An antibody Fv against L-dopachrome isomerase

The surface that this antibody covers on L-dopachrome isomerase, from a protostome animal, is assembled from distant parts of the chain. Short helical stretches and a connecting loop lie beside the amino terminus, part of a strand and the carboxy-terminal tail. Together they present aromatic rings and a proline among lysines, glutamates and an arginine. All structures here are computed, and every effect on binding is a prediction drawn from them, not a measurement.

The target sequence, which may be one domain of the protein, is: MPTFVVNTNLPKDKIPPDFLQQTSAFLAKQLEKPEFYVVVRVNPDQMMITAGTNEPCAIVELHNITDGAKNKENAEAITNFIESTLAIPKSRFYVIFTNLRREDIAFQGKTFA

The starting Fv is: VH: DVQLKQSGPGLVQPSQSLSITCTVSGFSLASNYMHWVRQSPGKGLEWLGVIEASGSEFYNAAFISRLTISKDNSKSQVFFKMNSLQANDTGIYYCGRNPNDSLPIYWGQGTSVTVSS VL: DIQMTQTTSSLSASLGDRVTISCRASQDVIKKVNWYQQKPDGTVKLLIYYADDLDSGVPSRFSGSGSGTDYSLTISNLEQEDIATYFCQQIDSYPFTFGGGTKLEIK

The predicted pose of the binder on its target:
């Protein structure tokens, strides 16, 4: 159930063709979770501005049931991954962690509460 | 009709390799996860590893140096190979199927393996 | 690795009893727990998945419950065929570790 979303002003053709697969596998390894639980979405071609310019930028989100204890470690790994795969400088995107409560996410008609 | 059938030798000499084939029917390996588990008198049930639908492999750290899991989707076969067996590797080895929802795991019949000391 | 603990290794009960078998995880596994029945002949059957979902064809006298780190399997109206060893397994994180098992006997 880790859900990962990338919003970027990069054109679609600048997203590596295997980006979804690479990112899914990366997160499964980084989070030590079965890849089955991983969802990845990328939204290219977004109208975005960072630090007053339209140069390549992103908003990166990780939603997961966690206490946030690993966010610092995961922030470094995710930041390096995004910079290396999308060629967006580290200074031009934020990584937002949403530490979901068990009642905030459902699967097969049931929450995790 | 879903089936998991295991084949392989039941008696292995020390330091030899164990090979087990899990032949499946009624589902596609391209959309299912296949696990390996063993049961031994000394350590009970141990999860050994998985080959995921995508072909990605994860191993129990205690076995990663000597265990290989692979598959052939077109033959509906999953292969288990473990090297350098010793007496404490004696036990029952199971393949297990994880359907698309990955929560249920359904086990094969098991392969009894004896390693003479 | 997530440790799964079944503190009761053996349990004696009478036919018709209500029996509860406990399993504790070393960390929150978010209801990602399977329960298995192993008959004396070694065959293993899934009973419960996702902590409380009954697998198809399993009698309704079996039920599961729990959240966080504490999980249980309940057998109501115990029958002779329920003589088996019961295992929990977490399926949250690799490696998918098992409890030590609880052997159920008729007294």
């Amino acid at each position: 159930m880790p859900t990962f979303v990338v919003n970027t002003n990069l054109p679609k053709d600048k997203i590596p063709p295997d980006f979804l697969q690479q990112t899914s596998a990366f997160l499964a390894k980084q989070l030590e979770k079965p890849e089955f639980y991983v969802v990845v979405r990328v939204n290219p071609d977004q109208m975005m501005i960072t630090a007053g310019t339209n140069e390549p930028c992103a908003i990166v989100e990780l939603h997961n049931i966690t206490d946030g204890a690993k966010n610092k470690e995961n922030a470094e790994a995710i930041t390096n991954f995004i910079e290396s795969t999308l060629a967006i400088p580290k200074s031009r995107f934020y990584v937002i962690f949403t530490n979901l409560r068990r009642e905030d996410i459902a699967f097969q008609g049931k929450t995790f509460a | 009709d879903v089936q998991l059938k295991q084949s392989g030798p039941g008696l292995v000499q020390p330091s030899q390799s164990l090979s087990i084939t899990c032949t499946v029917s009624g589902f596609s390996l391209a959309s299912n996860y296949m696990h390996w588990v063993r049961q031994s008198p000394g350590k009970g049930l141990e999860w050994l590893g998985v080959i995921e639908a995508s072909g990605s492999e994860f191993y129990n750290a205690a076995f990663i140096s000597r265990l290989t899991i692979s598959k052939d989707n077109s033959k509906s076969q999953v292969f288990f190979k473990m090297n350098s067996l010793q007496a404490n590797d004696t036990g029952i080895y199971y393949c297990g199927r994880n359907p698309n929802d990955s929560l249920p795991i359904y086990w094969g019949q098991g392969t009894s393996v004896t390693v003479s000391s | 690795d997530i440790q799964m603990t079944q503190t009761t290794s053996s349990l004696s009960a009478s036919l018709g009893d209500r029996v509860t078998i406990s399993c504790r995880a070393s960390q929150d596994v978010i209801k990602k727990v399977n329960w298995y029945q192993q008959k004396p002949d070694g065959t293993v059957k899934l009973l419960i998945y996702y902590a409380d979902d009954l697998d198809s064809g399993v009698p309704s006298r079996f039920s599961g419950s729990g959240s966080g780190t504490d999980y249980s399997l309940t057998i109501s109206n115990l029958e002779q065929e329920d003589i088996a060893t019961y295992f929990c397994q977490q399926i949250d994180s690799y490696p998918f570790t098992f409890g030590g098992g609880t052997k159920l006997e008729i007294k």

Numbering runs sequentially along each chain and follows no antibody scheme. Binder residues are marked VH or VL, and unmarked residues belong to the target. At the start, VH meets K29 and the stretch from E35 to Y37. VL shares Y37 and also reaches M1, K33, P34, I65, R102, K110 and F112. Each round mutates the running best and is compared with it.

The first round combines VH F58W in CDR-H2 with VH N98Q in CDR-H3, and predicted affinity is higher. The phenylalanine rests against K29 alone, whereas the larger indole spans A28, K29 and E32. The glutamine only grazes F36, from a position that had no steady contact. VH L103 also gains packing against F107, and VL I30 against R102. Broader coverage by tryptophan is a plausible cause, although the round cannot separate the mutations. Both enter the running best.

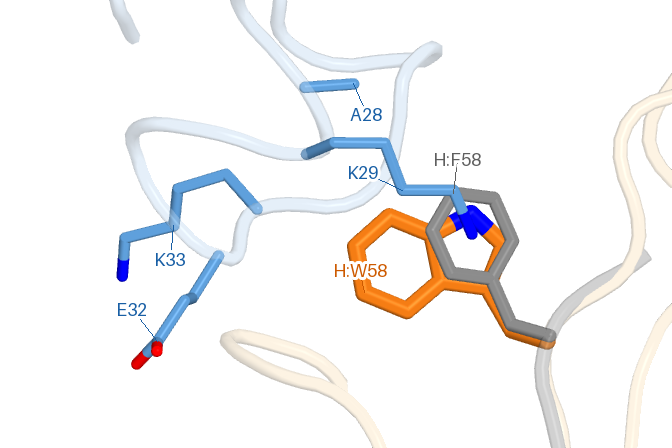
VH F58W beside target A28, K29, E32 and K33, with the old side chain in gray, the new one in orange and target residues in blue. Dashes in these pictures mark polar contacts in a single prediction; the text counts only contacts that most of the models share.

Next comes VL Y94F in CDR-L3, and computed binding goes down sharply. The tyrosine packs against P34, a common pairing of aromatic ring and proline. Phenylalanine keeps the ring and lacks only the hydroxyl, yet the variant cannot be placed on the target with confidence. The tyrosine's contact with P34 does not explain this sensitivity, and the mutation is dropped.

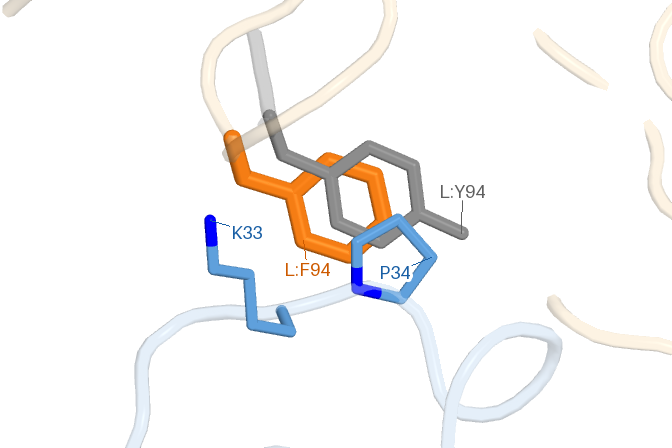
VL Y94F with target K33 and P34.

Pairing VH W58F with VL K32F in CDR-L1 leaves predicted affinity about the same. The smaller VH ring keeps A28 and K29 but gives up E32. The new VL ring takes over the lysine's packing on Y37 and F112 and adds M1. Elsewhere, VL D92 and VL Y94 gain backbone hydrogen bonds, while VH Y33, VH L103 and VL Y50 lose some packing. Gains and losses may cancel, and neither mutation is kept.

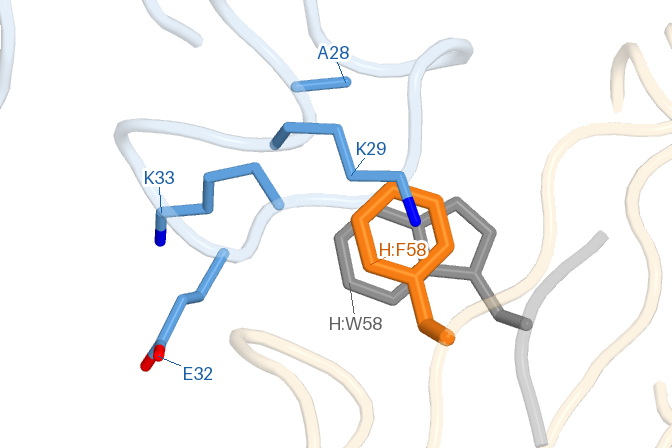
VH W58F with target A28, K29, E32 and K33.

With VH D101T in CDR-H3, computed binding is essentially unchanged. The aspartate just brushes F36 and Q108, and the threonine brushes only F36, so the charge seems to matter little at this peripheral position. VL Y50 picks up contacts with F107 and Q108 while VL I30 loses I65, to no net effect. The running best keeps its aspartate.

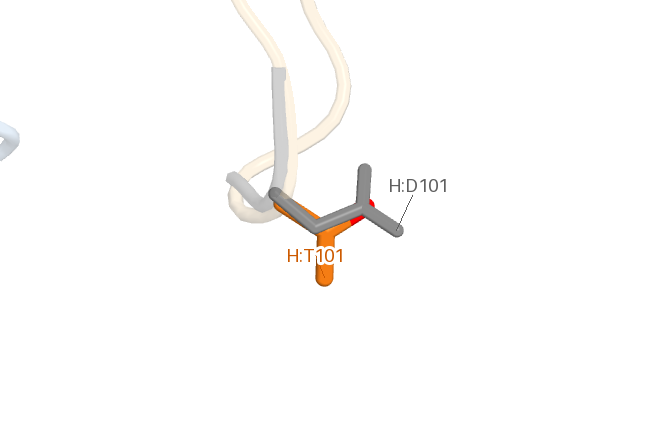
VH D101T, with no target residue close enough to be drawn.

VL F96D, in CDR-L3, is predicted to impair binding. The phenylalanine joins VL Y94 in packing against P34, while the short, charged aspartate finds no lasting partner. VL I30 also loses its contact with R102. A proline ring offers a carboxylate nothing to pair with, which probably explains the preference for a nonpolar side chain. The phenylalanine stays.

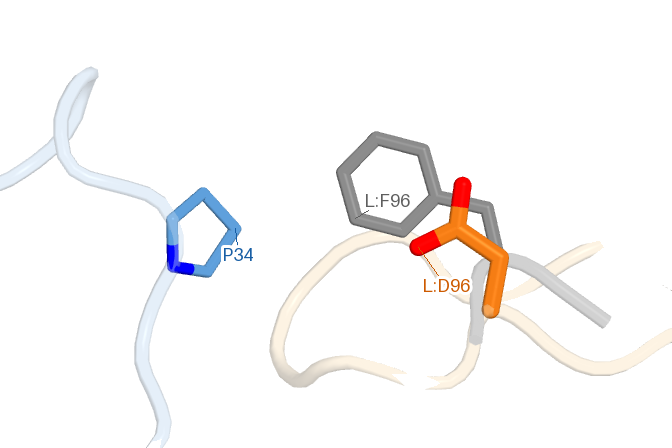
VL F96D with target P34.

For VL Y94M, predicted affinity is much lower. Methionine offers a flexible hydrophobic chain in place of the ring that lies against P34, and the model yields no reliable arrangement of the complex. Since phenylalanine fares similarly, hydrophobicity alone seems insufficient here, and the ring and hydroxyl may be needed together. The tyrosine is retained.

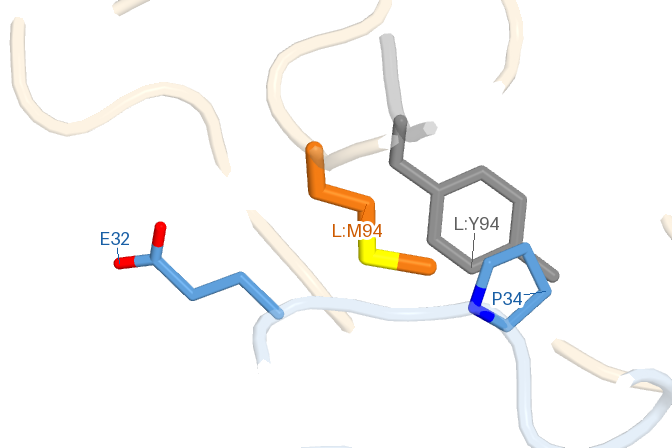
VL Y94M with target E32 and P34.

The charge reversal VL D28K in CDR-L1 is predicted to impair binding severely. The aspartate forms a salt bridge with R102. A lysine would remove that pairing and bring a positive charge toward the arginine, although this remains an inference because the variant has no dependable pose. It is not carried forward.

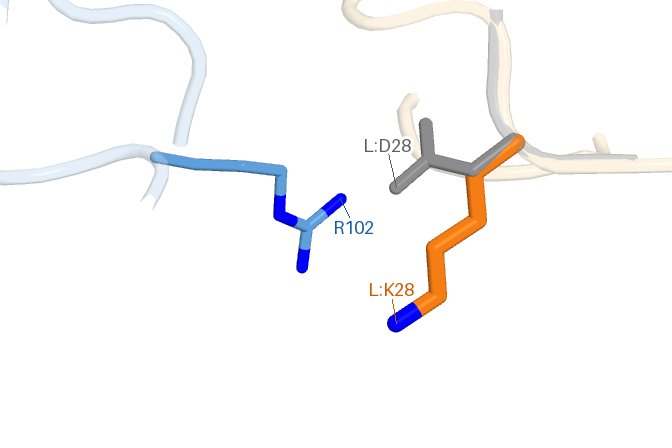
VL D28K laid onto the earlier design's pose, with target R102.

Computed binding goes down steeply with VH W58E. The tryptophan covers A28, K29 and E32, and with glutamate the position of the Fv becomes uncertain. An acid might in principle pair with K29, but it supplies little flat surface and would sit near the acidic E32. The results with tryptophan, phenylalanine and glutamate together suggest that this patch prefers an aromatic cover. Tryptophan remains.

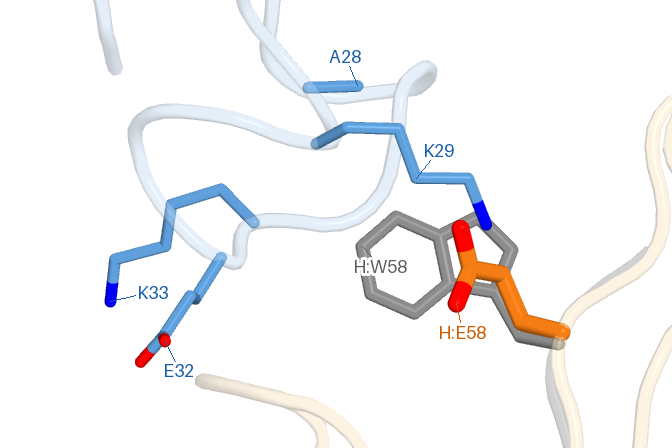
VH W58E laid onto the earlier design's pose, with target A28, K29, E32 and K33.

VL I30L, in CDR-L1, is predicted to improve binding. Both isomers pack against I65, R102 and F112, so the identity of their partners does not explain the difference. Nearby, VL D28 adds packing against R102, and VL Y50 now packs on F107 and hydrogen-bonds to its backbone. Moving the side-chain branch one carbon away from the main chain may let the loop settle more comfortably. Leucine joins the running best.

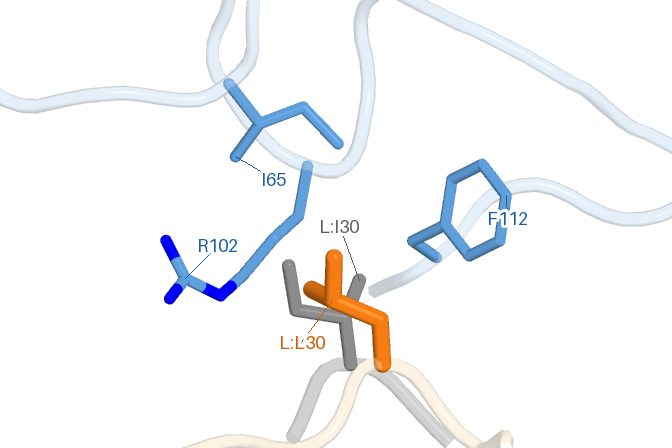
VL I30L with target I65, R102 and F112.

Predicted affinity is higher with VL K32V. The lysine lies against M1, Y37 and F112, whereas valine makes only glancing contact with Y37 and F112. VL Y50 gains a hydrogen bond to the backbone of K110, and VL D92 gains a backbone hydrogen bond to K33, while VL S93 loses its bond to K33. In the starting design, the lysine's charge sits close to that of K33. Removing both charge and bulk may therefore help neighboring residues approach the target. The valine is carried forward.

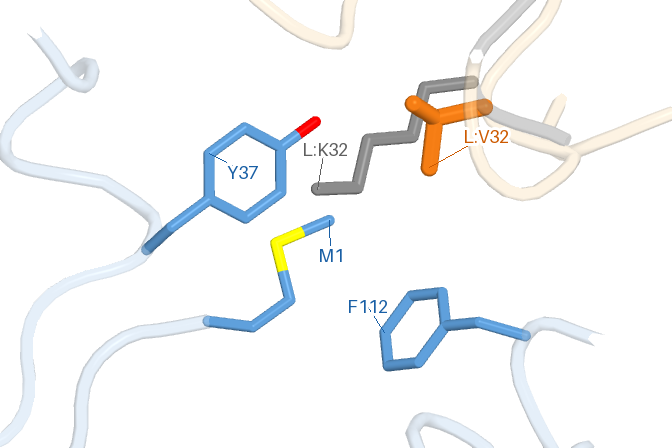
VL K32V with target M1, Y37 and F112.

When VL D52I is introduced in CDR-L2, computed binding goes down. The aspartate, like its neighbor VL D53, forms a salt bridge with K110. Isoleucine can still pack against the lysine but cannot complement its charge, and VL Y50 loses a backbone hydrogen bond to the same residue. Packing appears to be a poor exchange for the ion pair, and the aspartate is kept.

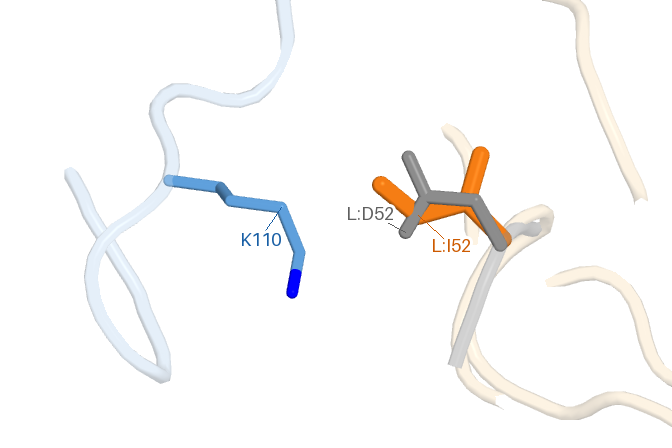
VL D52I with target K110.

VL Y50E, also in CDR-L2, gives a far lower predicted affinity. In the running best, this tyrosine packs against F107, Q108, K110 and F112 and hydrogen-bonds to the backbone of F107 and K110. Glutamate only skims Q108, K110 and F112, forming no salt bridge despite the nearby lysine. VH L103 loses F107 as well. The target's tail seems to need a broad ring to lie against, and the mutation is set aside.

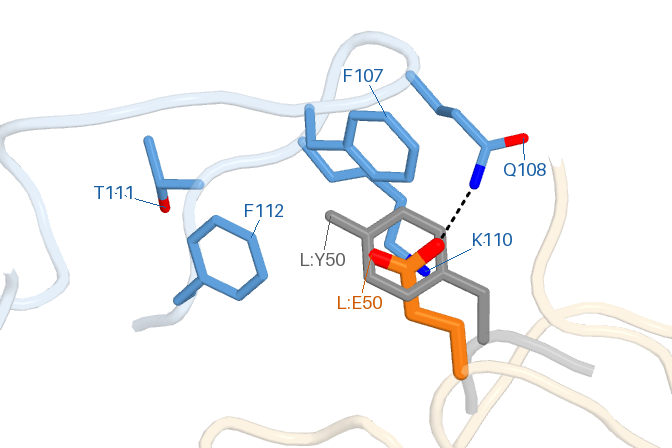
VL Y50E with target F107, Q108, K110, T111 and F112.

The mutation VL V32F is predicted to impair binding. Where valine lightly touches Y37 and F112, phenylalanine packs against both and reaches F107. However, VL K31 loses its packing on F112, and VL Y50 loses its hydrogen bonding with K110. The ring may crowd out more valuable interactions. Valine, which is preferred to both of the larger residues tried here, stays in place.

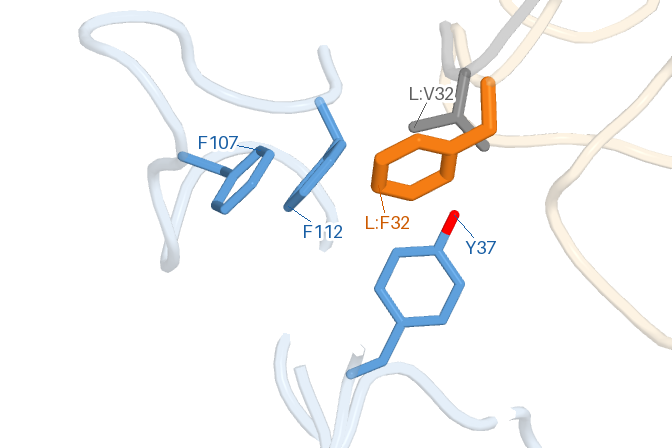
VL V32F with target Y37, F107 and F112.

Together, VH W58F and VL D92E in CDR-L3 make computed binding go down. The smaller VH ring again lets go of E32. Glutamate preserves the aspartate's salt bridge and backbone hydrogen bond with K33, but VL Y50 loses its bond to the backbone of K110. The reduced aromatic surface, the longer acid or both could be responsible, and neither mutation is adopted.

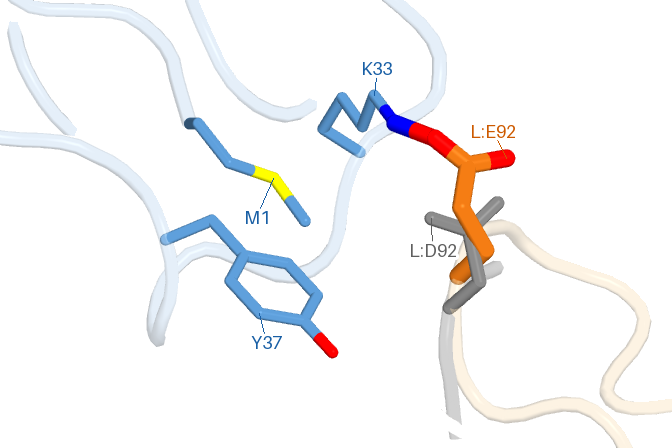
VL D92E with target M1, K33 and Y37.

With VL I91F in CDR-L3, predicted affinity is lower. Both residues hydrogen-bond to Y37 through their own backbone, an interaction that needs no particular side chain. The contacts thus leave the decline unexplained, though the ring adds bulk without finding a new partner. The running best keeps isoleucine.

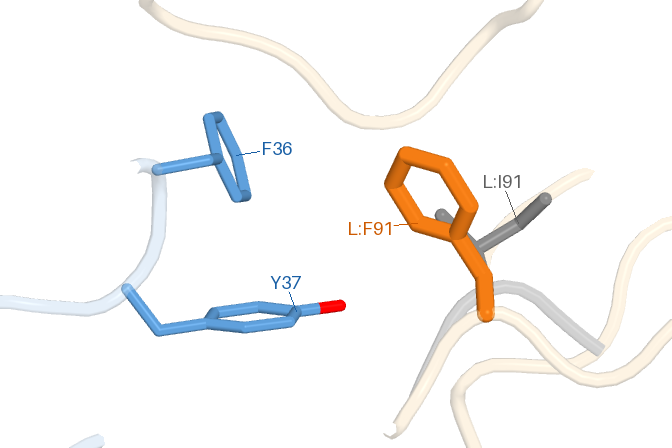
VL I91F with target F36 and Y37.

VH L103D in CDR-H3 and VL Y49Q in the framework are together predicted to impair binding greatly. The leucine packs into the aromatic group of F36, Y37 and F107, which aspartate hardly touches. The VL tyrosine has only a marginal contact with Q108, and glutamine has no steady one. VL Y50 also loses its hold on F107 and a backbone hydrogen bond to K110. A charge facing aromatic rings is the likelier cause, but the framework mutation may contribute. Both are discarded.

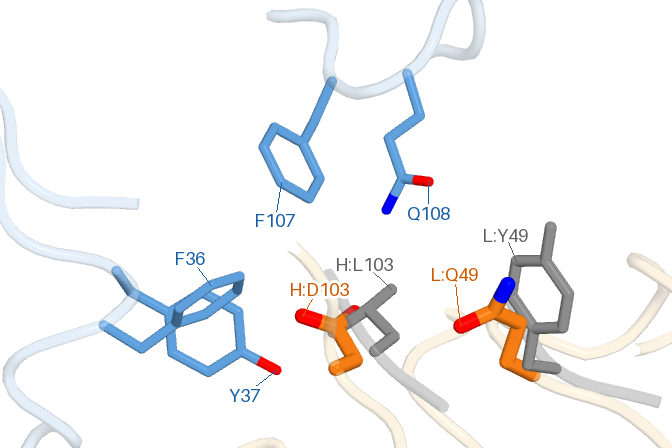
VH L103D and VL Y49Q with target F36, Y37, F107 and Q108.

Computed binding goes down by a wide margin with VL Y50A. Alanine keeps none of the tyrosine's packing or hydrogen bonding along the tail. VH L103 also parts from F107, and VL K31 from F112. Because a small neutral residue and an acid both bring large losses, the common cause is probably the missing tyrosine, which seems to support its neighbors' contacts too. It stays in the running best.

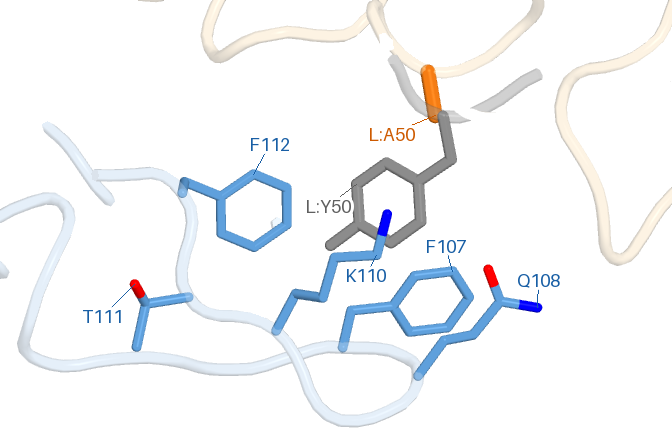
VL Y50A with target F107, Q108, K110, T111 and F112.

For VL L30N, predicted affinity is higher. By this stage the leucine packs against M1, I65 and F112. Asparagine gives up I65, keeps M1 and F112, and adds a hydrogen bond to R102, the partner of VL D28. It branches at the same carbon as leucine, so it may preserve the shape favored over isoleucine while offering a polar group to the arginine. The mutation is kept.

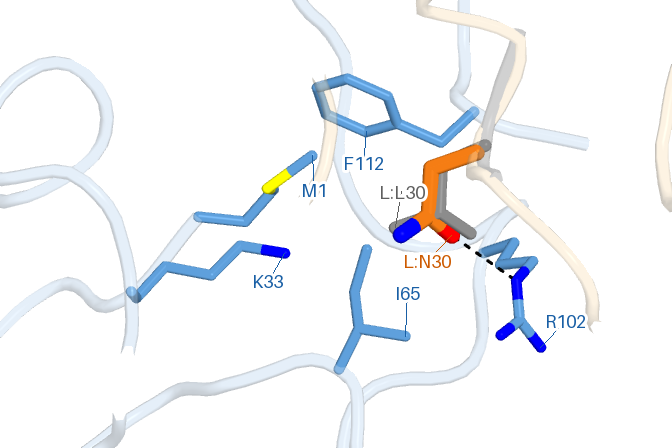
VL L30N with target M1, K33, I65, R102 and F112.

This design is the best overall. It differs from the start by VH F58W, VH N98Q, VL I30N and VL K32V, its predicted affinity is much higher, and its interface is modeled with confidence.

Its sequence is: VH: DVQLKQSGPGLVQPSQSLSITCTVSGFSLASNYMHWVRQSPGKGLEWLGVIEASGSEWYNAAFISRLTISKDNSKSQVFFKMNSLQANDTGIYYCGRQPNDSLPIYWGQGTSVTVSS VL: DIQMTQTTSSLSASLGDRVTISCRASQDVNKVVNWYQQKPDGTVKLLIYYADDLDSGVPSRFSGSGSGTDYSLTISNLEQEDIATYFCQQIDSYPFTFGGGTKLEIK

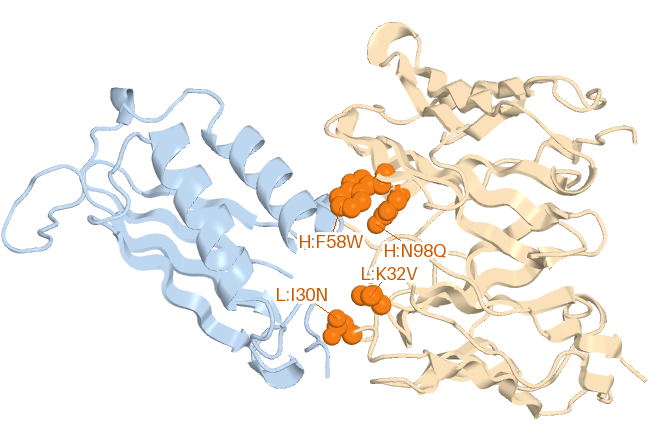
The whole final complex, with the target in pale blue, the binder in pale orange and side chains that differ from the start as orange spheres.

On this target, the predictions favor an interface carried by aromatic and nonpolar side chains. They call for tyrosine at VL 50 along the tail from F107 to F112, tyrosine at VL 94 and phenylalanine at VL 96 against P34, and an aromatic residue, probably best tryptophan, at VH 58 over A28, K29 and E32. Leucine at VH 103 appears to suit F36, Y37 and F107, although it is tested only in a paired mutation. The target's basic residues are best met by polar partners: aspartate at VL 28 and asparagine at VL 30 for R102, and aspartate at VL 52 for K110. VL D53 and VL D92 also keep their modeled salt bridges to K110 and K33.

The same predictions favor a small, uncharged residue at VL 32 and isoleucine over a ring at VL 91. They argue against putting acids in place of the packing residues, facing R102 with a positive charge, replacing VL Y94 even conservatively, or adding bulk that gains contacts at the expense of those made by VL Y50.